Q: The target is an AMP-dependent synthetase/ligase domain-containing protein from Pentapetalae, possibly just one domain of it: MILSGENVEPSVIEEAAMRSSLIQQIVVIGQDQRRLGAIIVPNREEVSLEAKKLMSSSSSIQETEAVKKILREELRKWTWDCSFQVNGPVLVVEEAFTVDNGLMTPTMKVKRDQVSSLYRHQIEELYK

The starting binder is a nanobody: EVQLVESGGGLVQAGGSLRLSCVASGIDLEDSNFAWYRQPPGNERDWVATIVEDYTIRADSVKGRFTVSRDNAKNTLYLQMNSLEPEDTATYYCWDSPNKIWGQGTLVTVSS

Predicted complex (target, then binder):
Amino acid sequence: MILSGENVEPSVIEEAAMRSSLIQQIVVIGQDQRRLGAIIVPNREEVSLEAKKLMSSSSSIQETEAVKKILREELRKWTWDCSFQVNGPVLVVEEAFTVDNGLMTPTMKVKRDQVSSLYRHQIEELYK
Amino acid sequence: EVQLVESGGGLVQAGGSLRLSCVASGIDLEDSNFAWYRQPPGNERDWVATIVEDYTIRADSVKGRFTVSRDNAKNTLYLQMNSLEPEDTATYYCWDSPNKIWGQGTLVTVSS
Repeated sequence: MILSGENVEPSVIEEAAMRSSLIQQIVVIGQDQRRLGAIIVPNREEVSLEAKKLMSSSSSIQETEAVKKILREELRKWTWDCSFQVNGPVLVVEEAFTVDNGLMTPTMKVKRDQVSSLYRHQIEELYK
Repeated sequence: EVQLVESGGGLVQAGGSLRLSCVASGIDLEDSNFAWYRQPPGNERDWVATIVEDYTIRADSVKGRFTVSRDNAKNTLYLQMNSLEPEDTATYYCWDSPNKIWGQGTLVTVSS
């Protein structure tokens, strides 16, 4: 993956982020962008509990915004020592990537190019 | 030469159904990723749905009402539109991701 003319190995960042109990799956995005972004499938139950706590302390925040904020903090927490940081947009998606839906290999590896193609429109909108 | 040709548009009453077709030539559907977009009169083109292999995602505004499918033997992509509303009025386009090719569009008008 190329970021501002430098090679980035997205799997290093993804593996670090997967240490979080709040992140079920992650795909690092940002080919030819200034900032890395991510597509995240959250662990819904755990993230919903954290979101409710945040919403209780801030009555004006919506659940979708709370989830995004929580996942950004989780990314910073687990990837702080990586050579490149995910400081760009985060797309939260509800459906997991599976072998059955064709987005994961039988060896349990997410098909990055297929996921990126599926969400191409949403990715482009987020980087505008 | 890759071409996409949409058809199936027309005038339909609110609550009705319509099925759009997109016939591809010059490429095989199985080797490509496709999307449906629509352009309401006087507005920008909006994303409707994307299909990668057999997995689809749809805009929130059409979830539960629109279904994307394909028939690889006929090299045709489909958009099944149910429970149509006047705000679905638009010219509908199919789009091919690898070649960045648009079809000519097919007009759908939903009357109240």

Where do they meet?

A: Mainly at a helical stretch of the target, Gln114 to Gln122, and the nearby loop residues Asn101 and Leu103. Numbering is sequential along each chain, without an antibody scheme. The binder's CDR2 surrounds target Leu118 with Thr50, Val52, Tyr55 and Ile57. Binder Asn33 in CDR1, Glu53 in CDR2 and Ser97 in CDR3 hydrogen-bond to target Ser117, Gln114 and Arg120, respectively. However plausible, all structures and binding effects here are predictions, not measurements.

Q: What does Thr50Trp + Tyr55His + Ile57Phe do to the binder?

A: It is predicted to be very damaging, and no reliable pose emerges. All three original residues touch target Leu118, so two new bulky rings may crowd that patch.

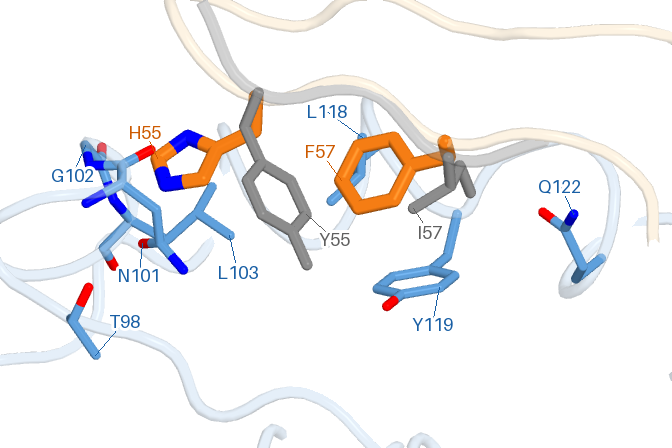
Ile57Phe and Tyr55His laid onto the parent pose near target Leu103, Leu118 and Tyr119, with old side chains gray, new ones orange and target residues blue. The close-ups each come from a single predicted structure, whose polar contacts are dashed; a bond that most other predictions lack is treated as absent in the text.

Q: And Val52Leu + Ile57Ala + Ser97Asp?

A: Binding is predicted to weaken sharply. Alanine would reach less far toward target Leu118 and Tyr119 than isoleucine, but the complex is too uncertain to blame any one substitution.

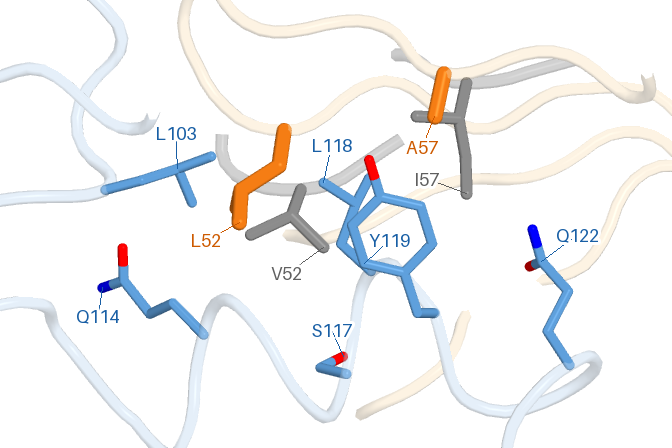
Val52Leu and Ile57Ala near target Gln114, Leu118 and Tyr119.

Q: How does Val52Ser + Tyr55Ser fare?

A: It is expected to hurt badly, with no dependable placement. Two serines may leave too little nonpolar surface against target Leu103 and Leu118.

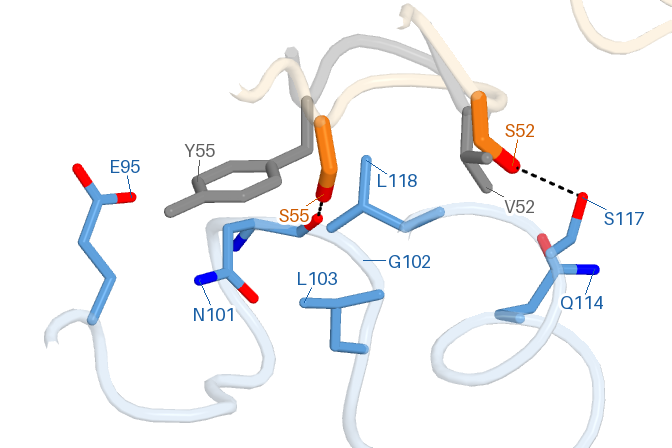
Tyr55Ser and Val52Ser near target Glu95, Leu103 and Leu118.

Q: What about Val52Leu alone?

A: This candidate is predicted to impair binding. Valine rests against target Gln114, Ser117 and Leu118. The longer leucine may fit poorly among its present neighbors, though its contacts cannot be established.

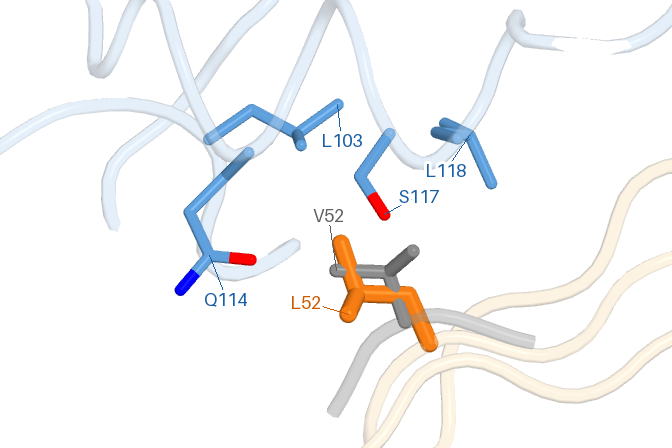
Val52Leu beside target Gln114, Ser117 and Leu118.

Q: What follows from Asn33Gln + Val52Asn + Ser97Trp?

A: The set is predicted to be highly deleterious. It alters the hydrogen-bond partners of target Ser117 and Arg120 and puts a polar group by Leu118. Without a credible pose, the cause stays open.

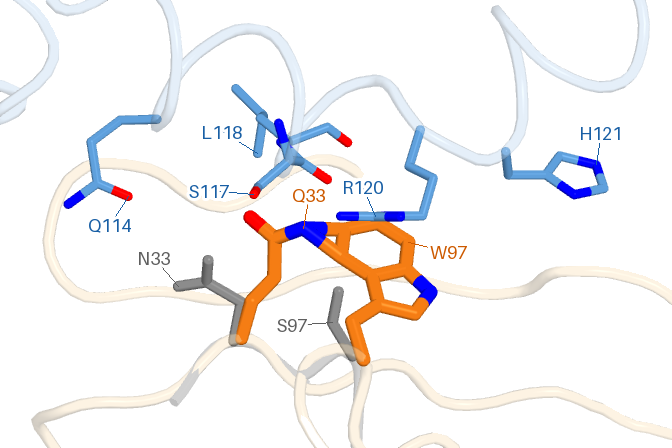
Ser97Trp and Asn33Gln overlaid on the parent pose near target Ser117 and Arg120.

Q: And Glu53Leu + Tyr55Gly + Ser97Asn?

A: These are predicted to impair binding severely, and the binder has no clear placement. Leucine cannot supply glutamate's hydrogen bond to target Gln114, and glycine removes the ring that touches Glu95, Asn101, Leu103 and Leu118. Either loss could matter.

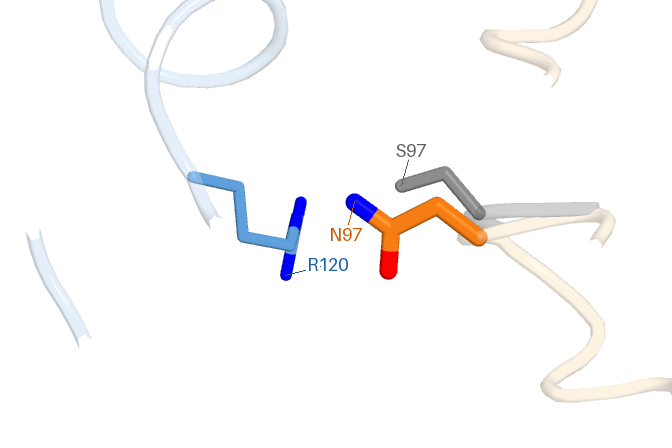
Ser97Asn superimposed on the parent pose beside target Arg120.

Q: What does Glu53Gln do?

A: It is expected to hurt. Glutamine keeps the size but drops the charge, and may be a poorer partner for target Gln114. The geometry is too doubtful to confirm that.

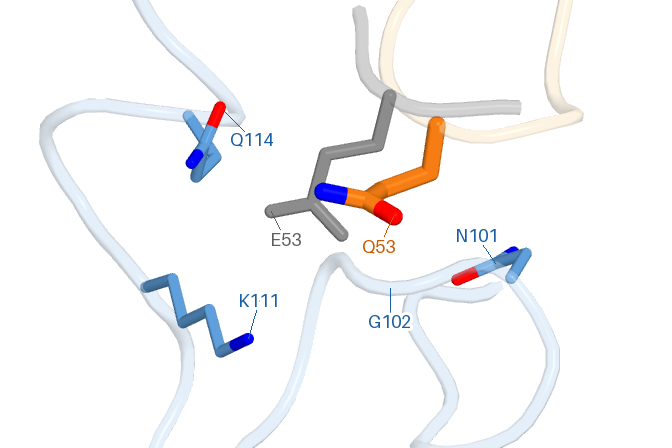
Glu53Gln near target Asn101, Lys111 and Gln114.

Q: How about Thr50Ile + Glu53Ser?

A: The pair is predicted to weaken binding greatly, leaving the pose unresolved. Isoleucine adds bulk by target Leu118, while serine may be too short to reach Gln114.

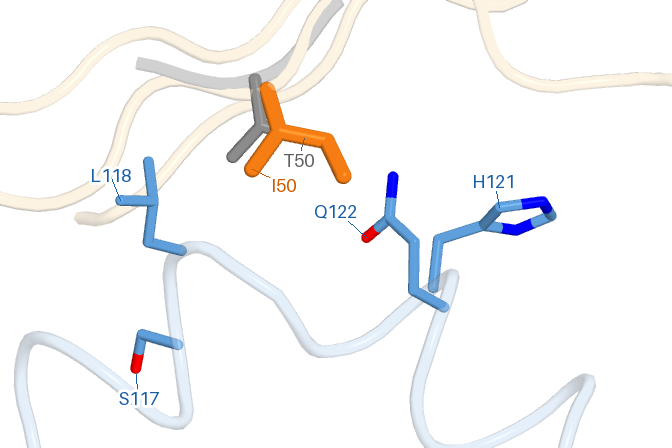
Thr50Ile laid onto the parent pose near target Ser117, Leu118 and His121.

Q: And Thr50Ile + Ile57Val?

A: This too is predicted to be very damaging. Both positions border target Leu118, and shifting bulk between them may spoil the fit, but no trustworthy structure shows how.

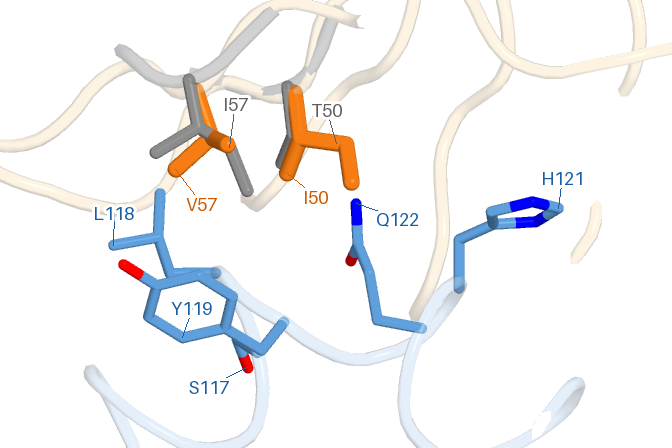
Ile57Val and Thr50Ile overlaid on the parent pose near target Leu118 and Tyr119.

Q: What happens with Val52Leu + Tyr55Glu + Ile57Leu?

A: Binding is predicted to be much impaired, with no settled arrangement. Tyr55 hydrogen-bonds to target Glu95, which a glutamate might repel, and both leucines reshape the surface facing Leu118.

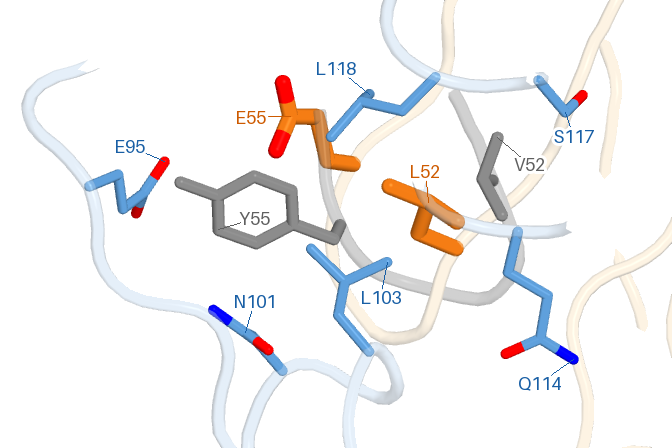
Tyr55Glu and Val52Leu near target Glu95, Leu103 and Leu118.

Q: And with Asn33His + Val52Ile + Glu53Asp?

A: Together they are expected to hurt considerably. The original residues meet target Gln114, Ser117 and Leu118, where changes of reach could disturb bonds and packing. The new contacts are unknown.

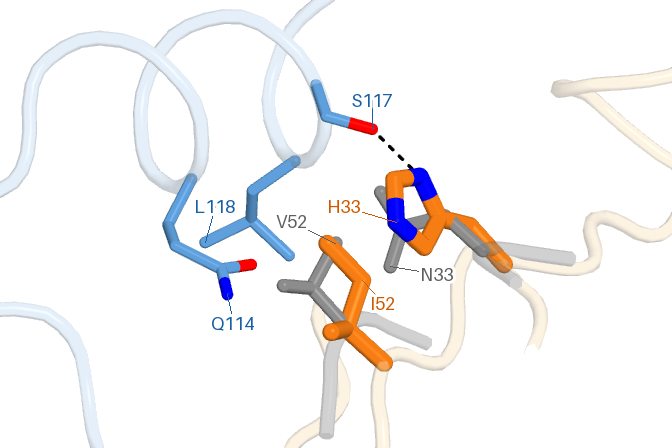
Val52Ile and Asn33His beside target Gln114, Ser117 and Leu118.

Q: What of Thr50Phe + Ser97Glu?

A: It is predicted to be strongly deleterious and yields no convincing complex. Glutamate could in principle pair with target Arg120, but phenylalanine may be too large for threonine's place against Leu118.

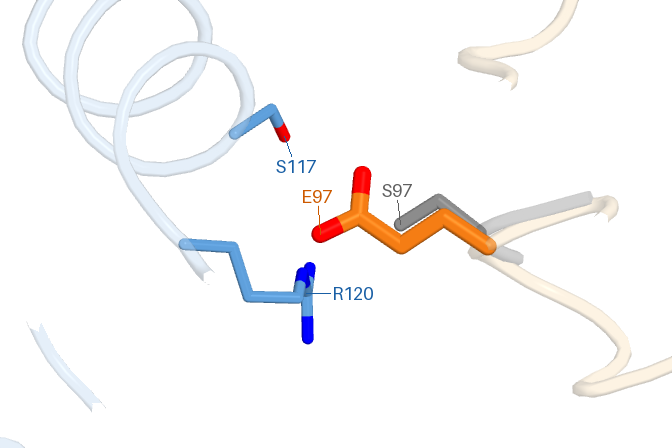
Ser97Glu superimposed on the parent pose near target Ser117 and Arg120.

Q: What does Tyr55Asn do?

A: It is predicted to strengthen binding, and this candidate becomes the parent sequence. Asparagine gives up tyrosine's hydrogen bond and packing with target Glu95, but still touches Asn101, Leu103 and Leu118, and gains a hydrogen bond to the Asn101 backbone. A compact amide seems to suit this loop better than the ring.

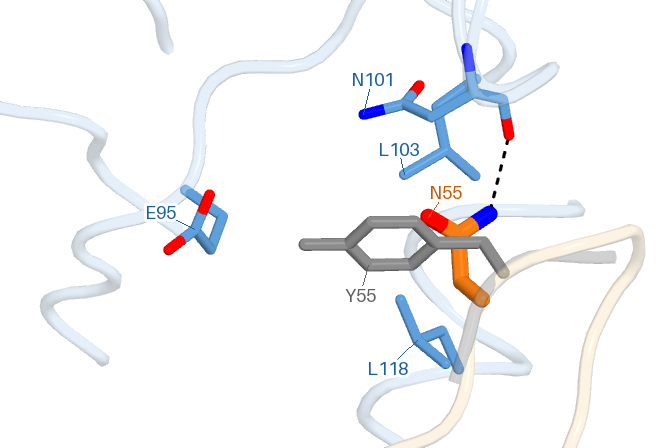
Tyr55Asn among target Glu95, Asn101, Leu103 and Leu118.

Q: On that parent sequence, how does Asn33Thr + Glu53Gly fare?

A: It is predicted to weaken binding. Threonine still touches target Ser117 but lacks asparagine's hydrogen bond, and glycine loses the bond to Gln114 and makes no lasting contact. Those losses, or a more flexible CDR2, could be responsible.

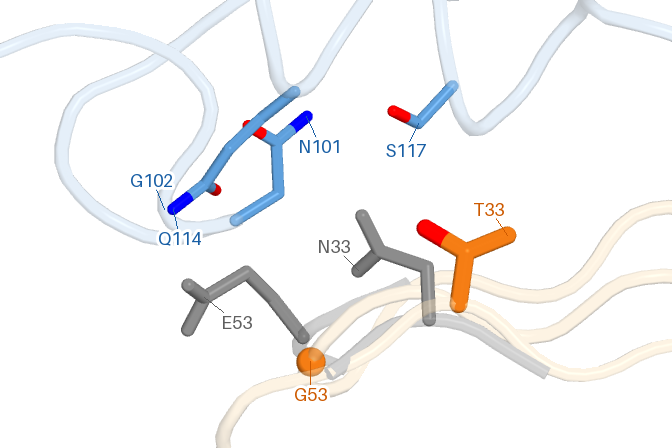
Asn33Thr and Glu53Gly near target Gln114 and Ser117.

Q: And Asn33Thr + Ile57Val + Ser97Asp?

A: The combination is predicted to be beneficial, and all three are carried forward. Thr33 again touches target Ser117 without a hydrogen bond, and Val57 keeps isoleucine's contacts with Leu118 and Tyr119. Asp97 lies against target Arg120 and replaces serine's hydrogen bond with a salt bridge, while binder Trp95 loses contact with that arginine. Charge pairing is a plausible source of the gain, but no candidate isolates it, and Ser97Asp also appeared in an unfavorable combination earlier.

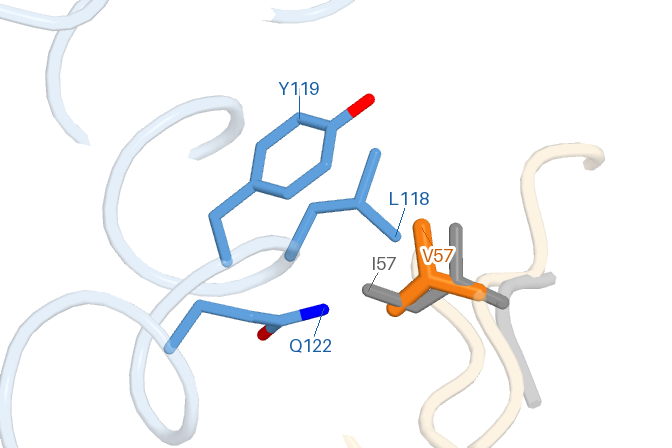
Ile57Val beside target Leu118, Tyr119 and Gln122.

Q: What about Val57Tyr?

A: It is predicted to be severely damaging, and the pose becomes unreliable. Valine sits against target Leu118 and Tyr119, where there is probably too little room for an aromatic ring.

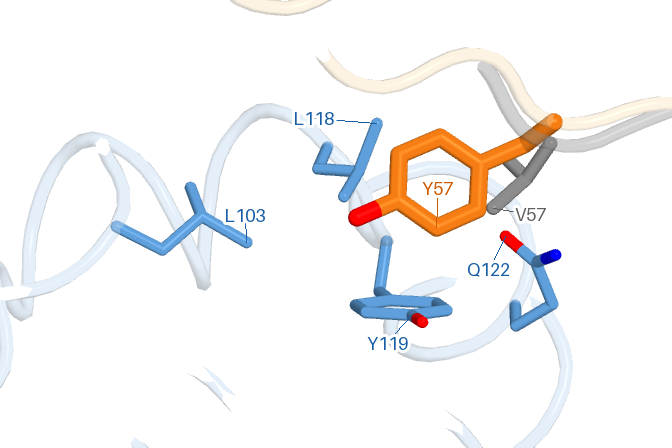
Val57Tyr laid onto the parent pose near target Leu103, Leu118 and Tyr119.

Q: And Asn55Arg?

A: Arginine is expected to hurt. It still touches target Asn101, Leu103 and Leu118, and adds a salt bridge to Glu95 and hydrogen bonds to Tyr119 and the Ala96 backbone. However, the bond to the Asn101 backbone disappears. That bond may be worth more than the additions, since exposed polar contacts compete with water and a long side chain is costly to immobilize.

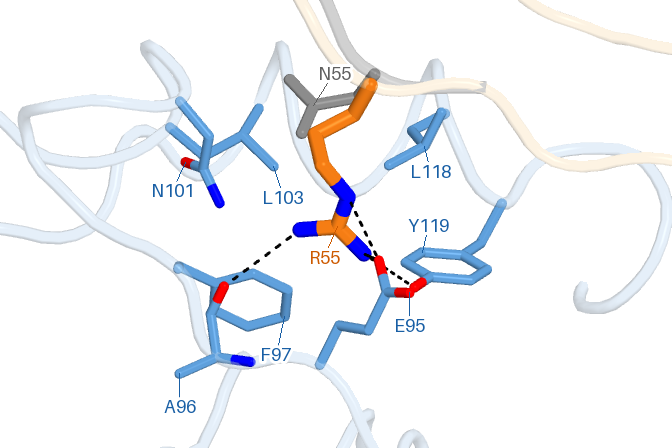
Asn55Arg near target Glu95, Ala96, Asn101 and Tyr119.

Q: How does Val52Leu + Asp54Pro fare?

A: The pair is predicted to improve binding and joins the parent sequence. Leu52 keeps only target Gln114 among valine's partners, while Pro54 rests against Asn101, where aspartate made no steady contact. Binder Thr33 gains a hydrogen bond to target Ser117, and binder Glu53 loses its bond to Gln114. Proline may stiffen CDR2 in a shape that accommodates leucine. Val52Leu alone was unfavorable in the starting sequence, but other positions have changed since, so proline cannot take sole credit.

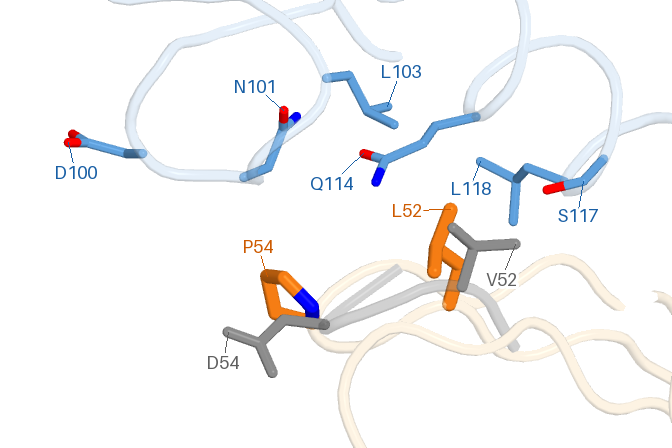
Val52Leu and Asp54Pro near target Asn101, Gln114 and Ser117.

Q: Which design is best overall?

A: That last candidate, with Asn33Thr + Val52Leu + Asp54Pro + Tyr55Asn + Ile57Val + Ser97Asp. It has a confidently modelled interface and is predicted to bind far better than the start: EVQLVESGGGLVQAGGSLRLSCVASGIDLEDSTFAWYRQPPGNERDWVATILEPNTVRADSVKGRFTVSRDNAKNTLYLQMNSLEPEDTATYYCWDDPNKIWGQGTLVTVSS

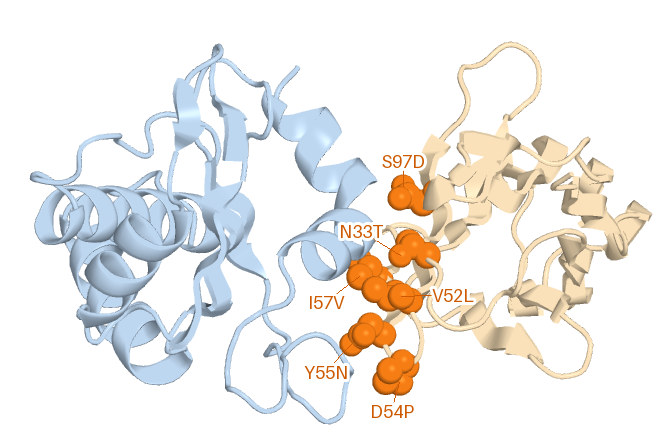
The final complex, with the target pale blue, the binder pale orange and side chains that differ from the start as orange spheres.

Q: What does this target want from a binder?

A: The predictions favor modest side chains around target Leu118: binder Thr50, Asn55 and Val57, the last also meeting Tyr119. Tyr55Asn is the only gain traced to a single substitution, and in the final model that amide hydrogen-bonds to both the backbone and side chain of target Asn101.

Around this core, they favor an acidic Asp97 opposite target Arg120, a small polar Thr33 bonding to Ser117, and Leu52 with Pro54 against Gln114 and Asn101, though these appear favorable only in combinations. The binder's framework Trp47 remains against target His121 and Gln122. Binder Lys100 lies near the like-charged Arg120, a possible liability that no candidate addresses.

The predictions argue against an aromatic ring at binder position 57, arginine at 55 and, less conclusively, extra bulk at 50. Every candidate replacing Glu53 also fares worse, although its hydrogen bond is absent from the final model.